Editing an antibody Fv against Para-Rep C2

The target is the Rep endonuclease domain of Para-Rep C2, from Milk vetch dwarf C2 alphasatellite: MASKRWCFTLNYKTALERETFISLFSRDELNYFVCGDEIAPTTGQKHLQGYVSMKKLIRLGGLKKKFGSIAHWEIAKGDDFQNRDYCTKETLIAEIGAP

The starting binder, with its heavy chain (HC) and light chain (LC) each numbered sequentially: VH: EVQLVESGGGLVQPGGSLRLSCAASGFVILVRQMNWVRQAPGKGLEWVGEIRKIVKGGTTHYAESVKGRFTISRDDSKNSLYLQMNSLKTEDTAVYYCARGALRSNEPQLPSDRKDPWGQGTTVTVSS VL: DIVMTQTPLSLSVTPGQPASISCKSSQSLVDSHGESLLNWVLQKPGQSPQRLIYEASRRYSGVPDRFSGSGSGTDFTLKISRVEAEDVGVYYCMQDYDLITFGQGTKLEIK

Predicted structure:
Amino acid sequence: MASKRWCFTLNYKTALERETFISLFSRDELNYFVCGDEIAPTTGQKHLQGYVSMKKLIRLGGLKKKFGSIAHWEIAKGDDFQNRDYCTKETLIAEIGAP
Amino acid sequence: EVQLVESGGGLVQPGGSLRLSCAASGFVILVRQMNWVRQAPGKGLEWVGEIRKIVKGGTTHYAESVKGRFTISRDDSKNSLYLQMNSLKTEDTAVYYCARGALRSNEPQLPSDRKDPWGQGTTVTVSS
Amino acid sequence: DIVMTQTPLSLSVTPGQPASISCKSSQSLVDSHGESLLNWVLQKPGQSPQRLIYEASRRYSGVPDRFSGSGSGTDFTLKISRVEAEDVGVYYCMQDYDLITFGQGTKLEIK
Repeated sequence: MASKRWCFTLNYKTALERETFISLFSRDELNYFVCGDEIAPTTGQKHLQGYVSMKKLIRLGGLKKKFGSIAHWEIAKGDDFQNRDYCTKETLIAEIGAP
Repeated sequence: EVQLVESGGGLVQPGGSLRLSCAASGFVILVRQMNWVRQAPGKGLEWVGEIRKIVKGGTTHYAESVKGRFTISRDDSKNSLYLQMNSLKTEDTAVYYCARGALRSNEPQLPSDRKDPWGQGTTVTVSS
Repeated sequence: DIVMTQTPLSLSVTPGQPASISCKSSQSLVDSHGESLLNWVLQKPGQSPQRLIYEASRRYSGVPDRFSGSGSGTDFTLKISRVEAEDVGVYYCMQDYDLITFGQGTKLEIK
């Protein structure tokens, strides 16, 4: 299934892992990107919660080739604003563009 | 706090070697483009070299005036940048700064990116 | 190497008056996204450099809005709408389109 709009979740342990993943995003291939930094309340697991609107249709295999296989991806529901609200419910850590 | 602190400057004779260090805090240097910039006494700023983001290959590049004599490296475990200077010349006398690369609107801007960190500089004097 | 040429090299300004510094590059600094990769850097007396402007016109956080950058391609301008005593120092344009190069610097003084 291909889509331009995807949500992702990335579990991470170190600031290096987190910042390395975020550094892969660029306006070259996307229209909008937003990412929050969260902590799971029950486990304490640190994770990124993010949303990207790509310029072109992309399949899960394409996302894995571009961003690696460490994130969980789902086709986004809702619009850019709704996804921004969801992704930034705890913090806003990185953003490219505007909804 | 976002900070860069240089060290390792000193007095050295022509032909000698010196290793400068730049310790970073408040951001991860491996995923940033980093620079060495120098300023000879009474002169303007001169770029010495760079090391690029790991996601861009982590490659190093140098000004022609230092190519072959200077080597930039970094140590992820210490979050530190280094400048190895060999075959020093009197014209290498300068204050040496480390600095993070400029913001780009086409890249994510993290909270740590709001500042433009430069170190305080470390002085290298090459004389007989 | 891309040559950066600043004019004037020295500028003496009455407090409260505007100042303008020109920078020209030997080749276009426009990247694939249409942004000119031109920076303005200030070095105040006895201090480390600090970047004021990136991508020709975008201010760093904390830089007063009396500083504005403009221009594209090869011709760039830094303007200070009302010069204050704290603005004294040497202003450099620098490009990071290719291997970084600086202009010669413009010394701003209060007269």

Every structure here is predicted, and every ranking is computed from those predicted interfaces rather than measured.

What does HC V28I + HC L110F + LC S32K do to the starting design? It ranks better and becomes the reference, the running best on which trials build. LC K32 forms a salt bridge with target D28, where serine had no stable contact. HC I28 keeps valine's contacts with target A15, L16 and E19, while HC F110 stays against target E19 and I22 but leaves I93. The new charge pair is a plausible benefit, though the three edits share the credit.

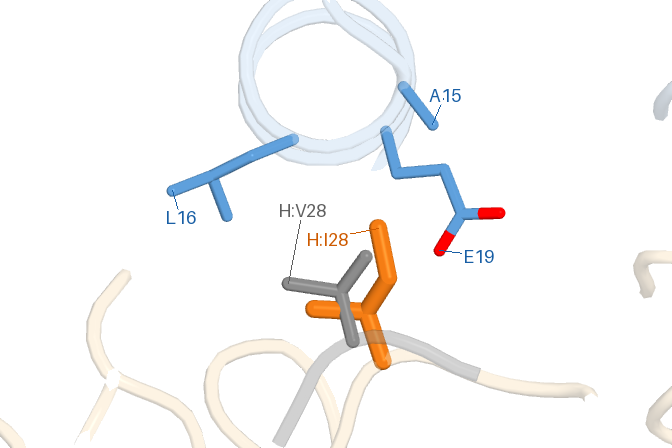
HC V28I beside target A15, L16 and E19, with the old side chain gray, the new one orange and target residues blue. The close-ups each come from a single predicted structure, whose polar contacts are dashed; the text follows the consensus of the predictions, so the two can differ.

How does HC E107I + HC P108I + HC P111I fare? This trial ranks far worse. In the reference, HC P108 rests against target I22, F25 and I96, while HC E107 and HC P111 only graze the surface. The edited binder cannot be placed reliably, so there are no new contacts to interpret. Removing two prolines may loosen the loop.

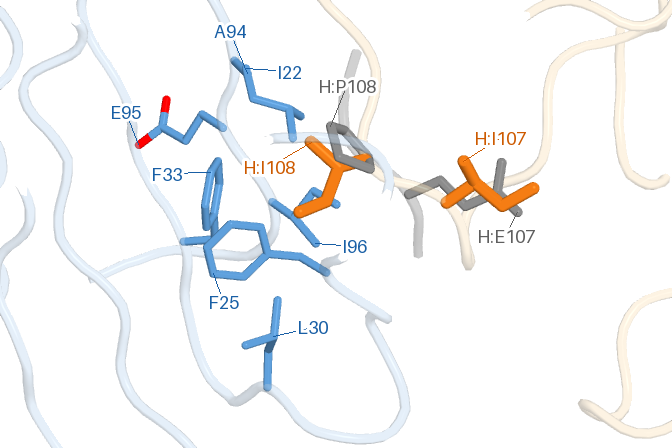
HC P108I and HC E107I, shown with target residues including I22, F25, E95 and I96.

What comes of HC N106W + HC Q109M + LC H33Q? The design ranks worse. HC W106 preserves the backbone hydrogen bond to target R27, and HC M109 adds one to target E95. LC Q33 still hydrogen-bonds to target D28 but loses histidine's packing against R27 and D28. Elsewhere, HC L30 and HC V31 let go of target L16, E19 and T20. The lost packing may outweigh the added bond.

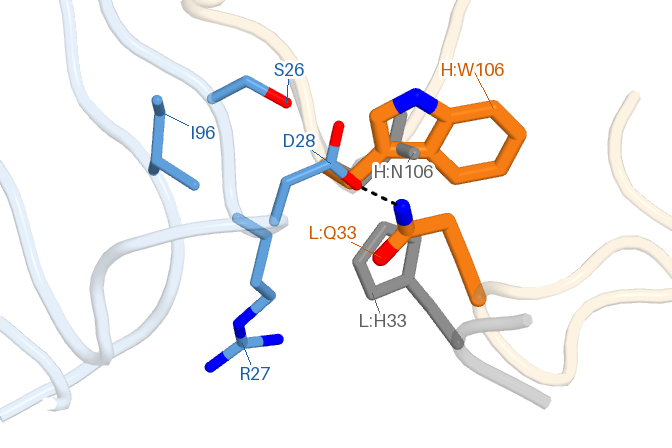
HC N106W and LC H33Q with target S26, R27, D28 and I96.

Where does HC P111V + HC S112Y land? It ranks better, and both edits enter the reference. Proline only brushed target L92 and I93, whereas HC V111 lies against both and forms a backbone hydrogen bond with I93. Unlike proline, valine has a backbone NH to offer a strand. HC Y112 hydrogen-bonds to target E19, where serine had no lasting partner. HC R32 loses its salt bridge to that glutamate, but HC Q109 gains a backbone bond to target E95 and HC F110 reaches target A94, suggesting closer pairing of loop and strand.

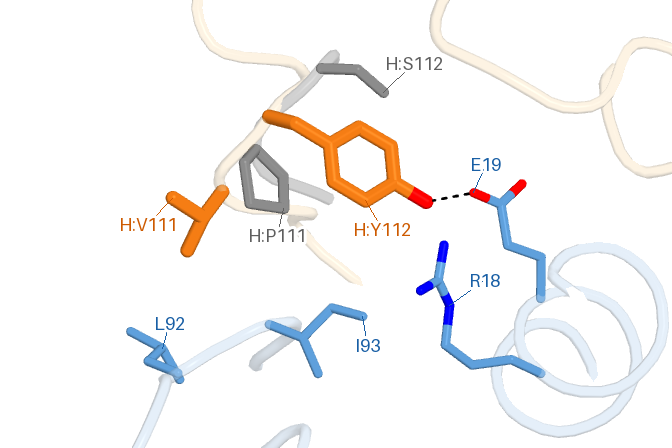
HC P111V and HC S112Y with target R18, E19, L92 and I93.

What happens with HC N106G + HC V111P + HC Y112S? The result ranks worse. HC G106 keeps the backbone bond to target R27, but the two reversions remove the backbone bond to target I93 and the hydrogen bond to target E19. Salt bridges from HC R32 to target E19 and from LC E35 to target R27 appear, seemingly without making up the loss.

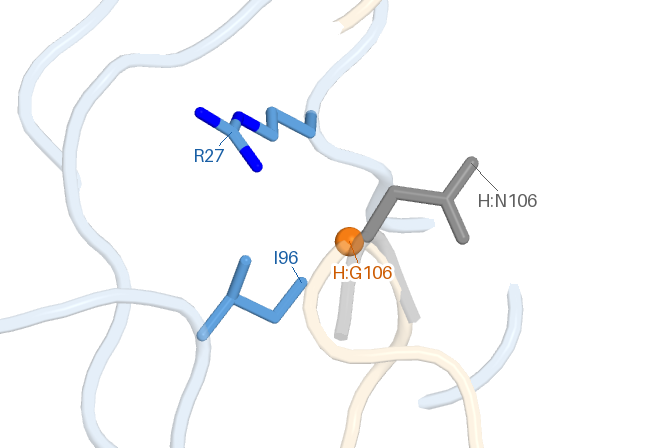
HC N106G with target R27 and I96.

How does HC L30M + HC V31I + HC P108I compare? It ranks far worse. HC M30 still meets target L16, and HC I31 keeps target E19 but loses T20. HC I108 adds target F33, A94 and E95 to proline's contacts with I22 and I96. Meanwhile, HC V55 leaves target L24, HC F110 leaves target A94, and LC K32 loses its salt bridge. A side chain that touches more of the target may do so by unsettling the rest of the interface.

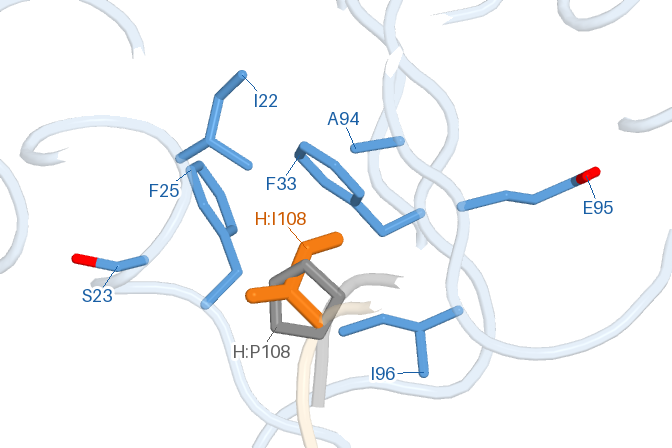
HC P108I among target residues including I22, F33, A94, E95 and I96.

What is the effect of HC N106S + HC Q109I + LC H33F? This combination ranks better and takes over as the reference. HC S106 and HC I109 retain the backbone bonds to target R27 and E95, and the serine also nestles against R27. LC F33 gives up histidine's hydrogen bond to target D28 but lies across both R27 and D28, while LC E35 gains a salt bridge to target R27. A closer fit around this target loop may explain the gain, though no edit is tested alone.

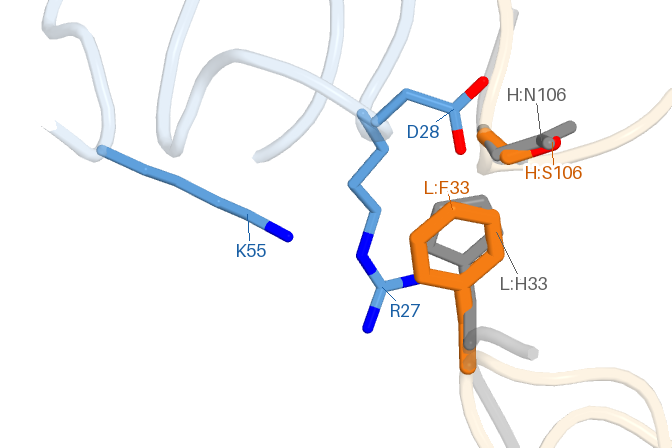
HC N106S and LC H33F with target R27, D28 and K55.

Where does HC E107I + HC Y112K + LC F33E leave the design? It ranks far worse. HC K112 trades tyrosine's hydrogen bond to target E19 for a positive charge near target R18. LC E33 finds a salt bridge with target K55, but no longer covers target D28, and the bridges from LC K32 and LC E35 disappear. HC I107 stays as peripheral as glutamate was. Repulsion and broken charge pairs are likely contributors.

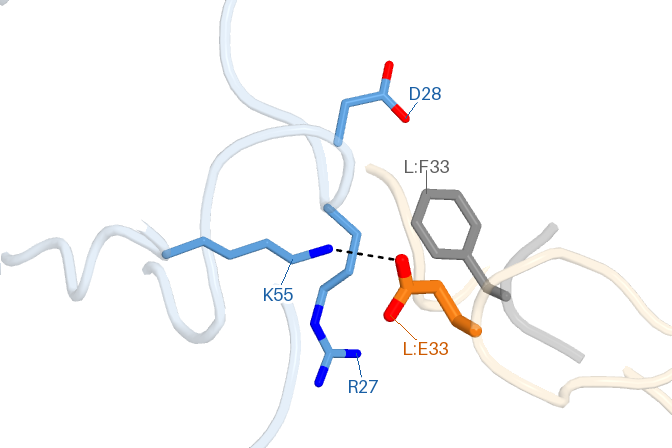
LC F33E with target R27, D28 and K55.

What about HC I109Q + HC V111P + LC F33Y? The trial ranks worse. LC Y33 keeps the ring's contacts and adds hydrogen bonds to target D28, and HC Q109 holds the backbone bond to target E95. HC P111, however, shifts from target I93 to L92 and loses its backbone bond. HC F110 also leaves target E19, and the LC E35 salt bridge breaks. These losses probably outweigh anything tyrosine adds.

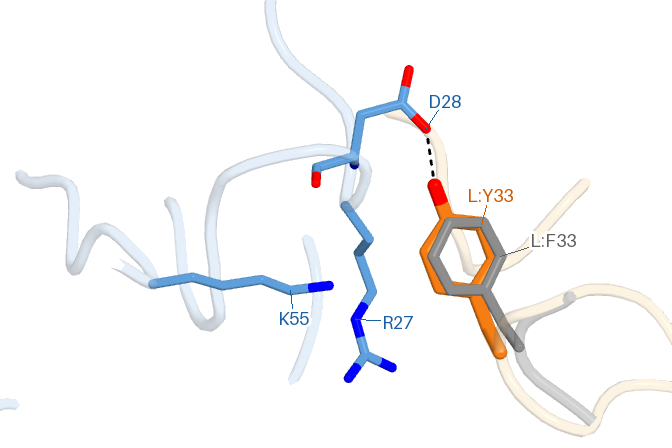
LC F33Y with target R27, D28 and K55.

How does the design respond to HC K53N + HC I109L + HC V111P? It ranks far worse. HC N53 skims target S23 as lysine did, and HC L109 keeps the backbone bond to target E95. HC P111 touches target L92 and I93 without valine's backbone bond, and HC V31, HC V55 and HC F110 lose target T20, L24 and E19, respectively. Proline is again a suspect, though the size of the drop cannot be assigned to it alone.

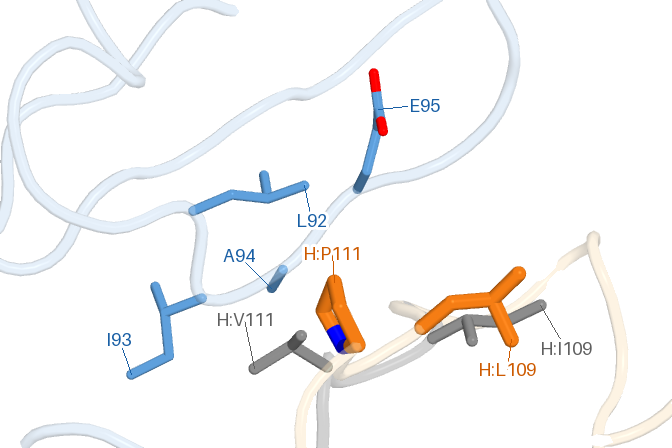
HC V111P and HC I109L with target L92, I93, A94 and E95.

What does HC I109N + HC F110Y bring? The two designs rank about the same, so the reference stands. HC N109 maintains the backbone bond to target E95. HC Y110 keeps phenylalanine's contacts and adds a hydrogen bond to target E19, but HC Y112 loses its own bond to that residue. HC K53 gains a bond to the backbone of target S23, while HC I28 leaves target A15 and L16. Gains and losses appear to cancel.

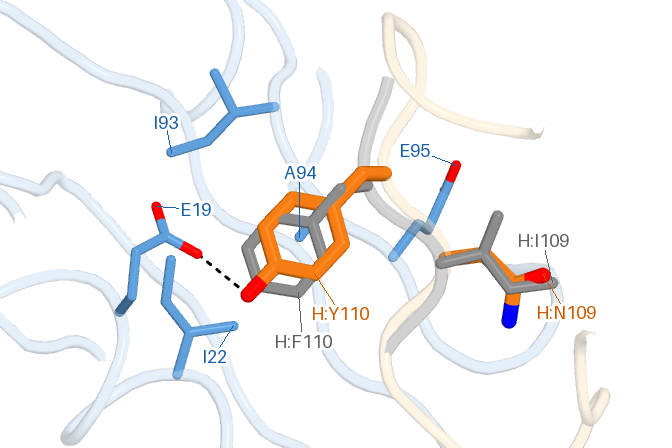
HC F110Y and HC I109N with target E19, I22, I93, A94 and E95.

How does HC P108W + LC E35W turn out? The pair ranks far worse. HC W108 retains proline's contacts with target I22 and I96 and hydrogen-bonds to the backbone of target I22 and S23, but neighboring HC I109 loses its bond to target E95. LC W35 replaces the salt bridge to target R27 with a glancing contact. Both excess bulk beside the strand and the missing charge could be responsible.

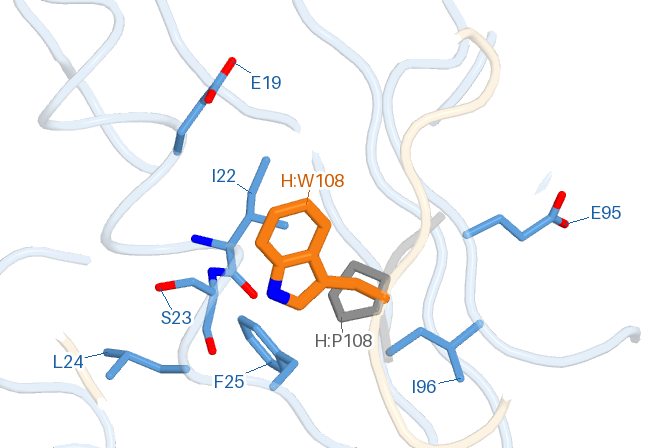
HC P108W among target residues including I22, S23, E95 and I96.

What follows from HC L30W + HC V31S + LC F33D? This design ranks worse. HC W30 meets target L16 as leucine did, and HC S31 gives up target T20 while gaining hydrogen bonds to target E19 and S23. LC D33 replaces the ring lying over target R27 and D28 with a negative charge close to D28, and the LC E35 salt bridge is lost. Placing acid beside acid is a likely cost.

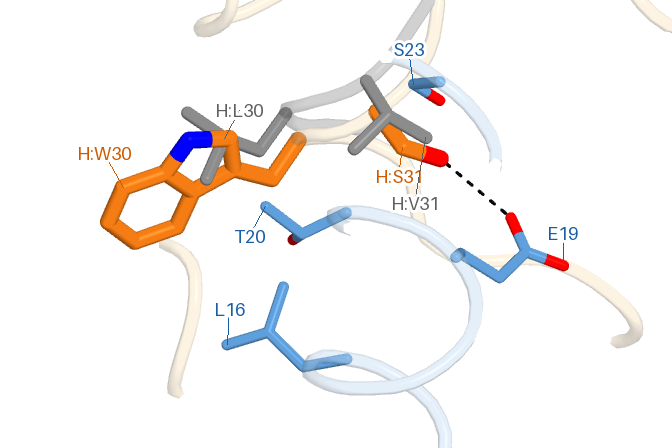
HC V31S and HC L30W with target L16, E19, T20 and S23.

Where does HC K53Q + HC V111Y stand? It ranks roughly level with the reference and is not carried forward. HC Q53 loses lysine's faint contact with target S23, and HC V55 leaves target L24. HC Y111 moves its packing from target I93 to L92 and E95, hydrogen-bonds to E95 and keeps the backbone bond to I93. This position seems to accept a larger side chain when the backbone pairing survives.

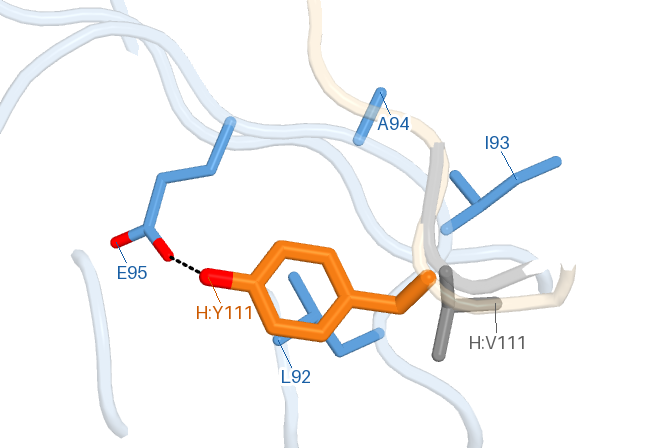
HC V111Y with target L92, I93, A94 and E95.

The best design overall carries HC V28I + HC N106S + HC Q109I + HC L110F + HC P111V + HC S112Y + LC S32K + LC H33F. It ranks far better than the start, and its interface is predicted with confidence.

Its sequence: VH: EVQLVESGGGLVQPGGSLRLSCAASGFIILVRQMNWVRQAPGKGLEWVGEIRKIVKGGTTHYAESVKGRFTISRDDSKNSLYLQMNSLKTEDTAVYYCARGALRSSEPIFVYDRKDPWGQGTTVTVSS VL: DIVMTQTPLSLSVTPGQPASISCKSSQSLVDKFGESLLNWVLQKPGQSPQRLIYEASRRYSGVPDRFSGSGSGTDFTLKISRVEAEDVGVYYCMQDYDLITFGQGTKLEIK

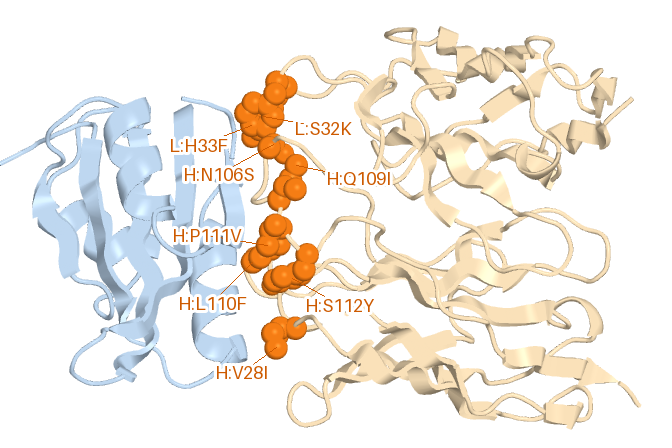
The whole final complex, with the target pale blue, the binder pale orange and side chains that differ from the start as orange spheres.

Against this target, the predictions favor a CDR-H3 loop that binds through its backbone, with HC 106 paired to target R27, HC 109 to target E95 and HC 111 to target I93. Serine, isoleucine and valine fill these places in the best design, though the bonds survive with other side chains. Between them, compact HC P108 sits against target I22 and I96, and aromatic HC F110 covers target E19, I22 and A94. HC Y112 offers target E19 a hydrogen bond, while hydrophobic HC I28, HC L30, HC V31 and HC V55 line the target helix. At target R27 and D28, the favored arrangement is a ring at LC 33 flanked by complementary charges, LC K32 and LC E35.

Because the edits come in groups, what to avoid is also an inference. The predictions disfavor proline at HC 111, isoleucine or tryptophan at HC 108, an acid at LC 33, lysine at HC 112, and new local contacts that come at the expense of the strand pairing or the LC salt bridges.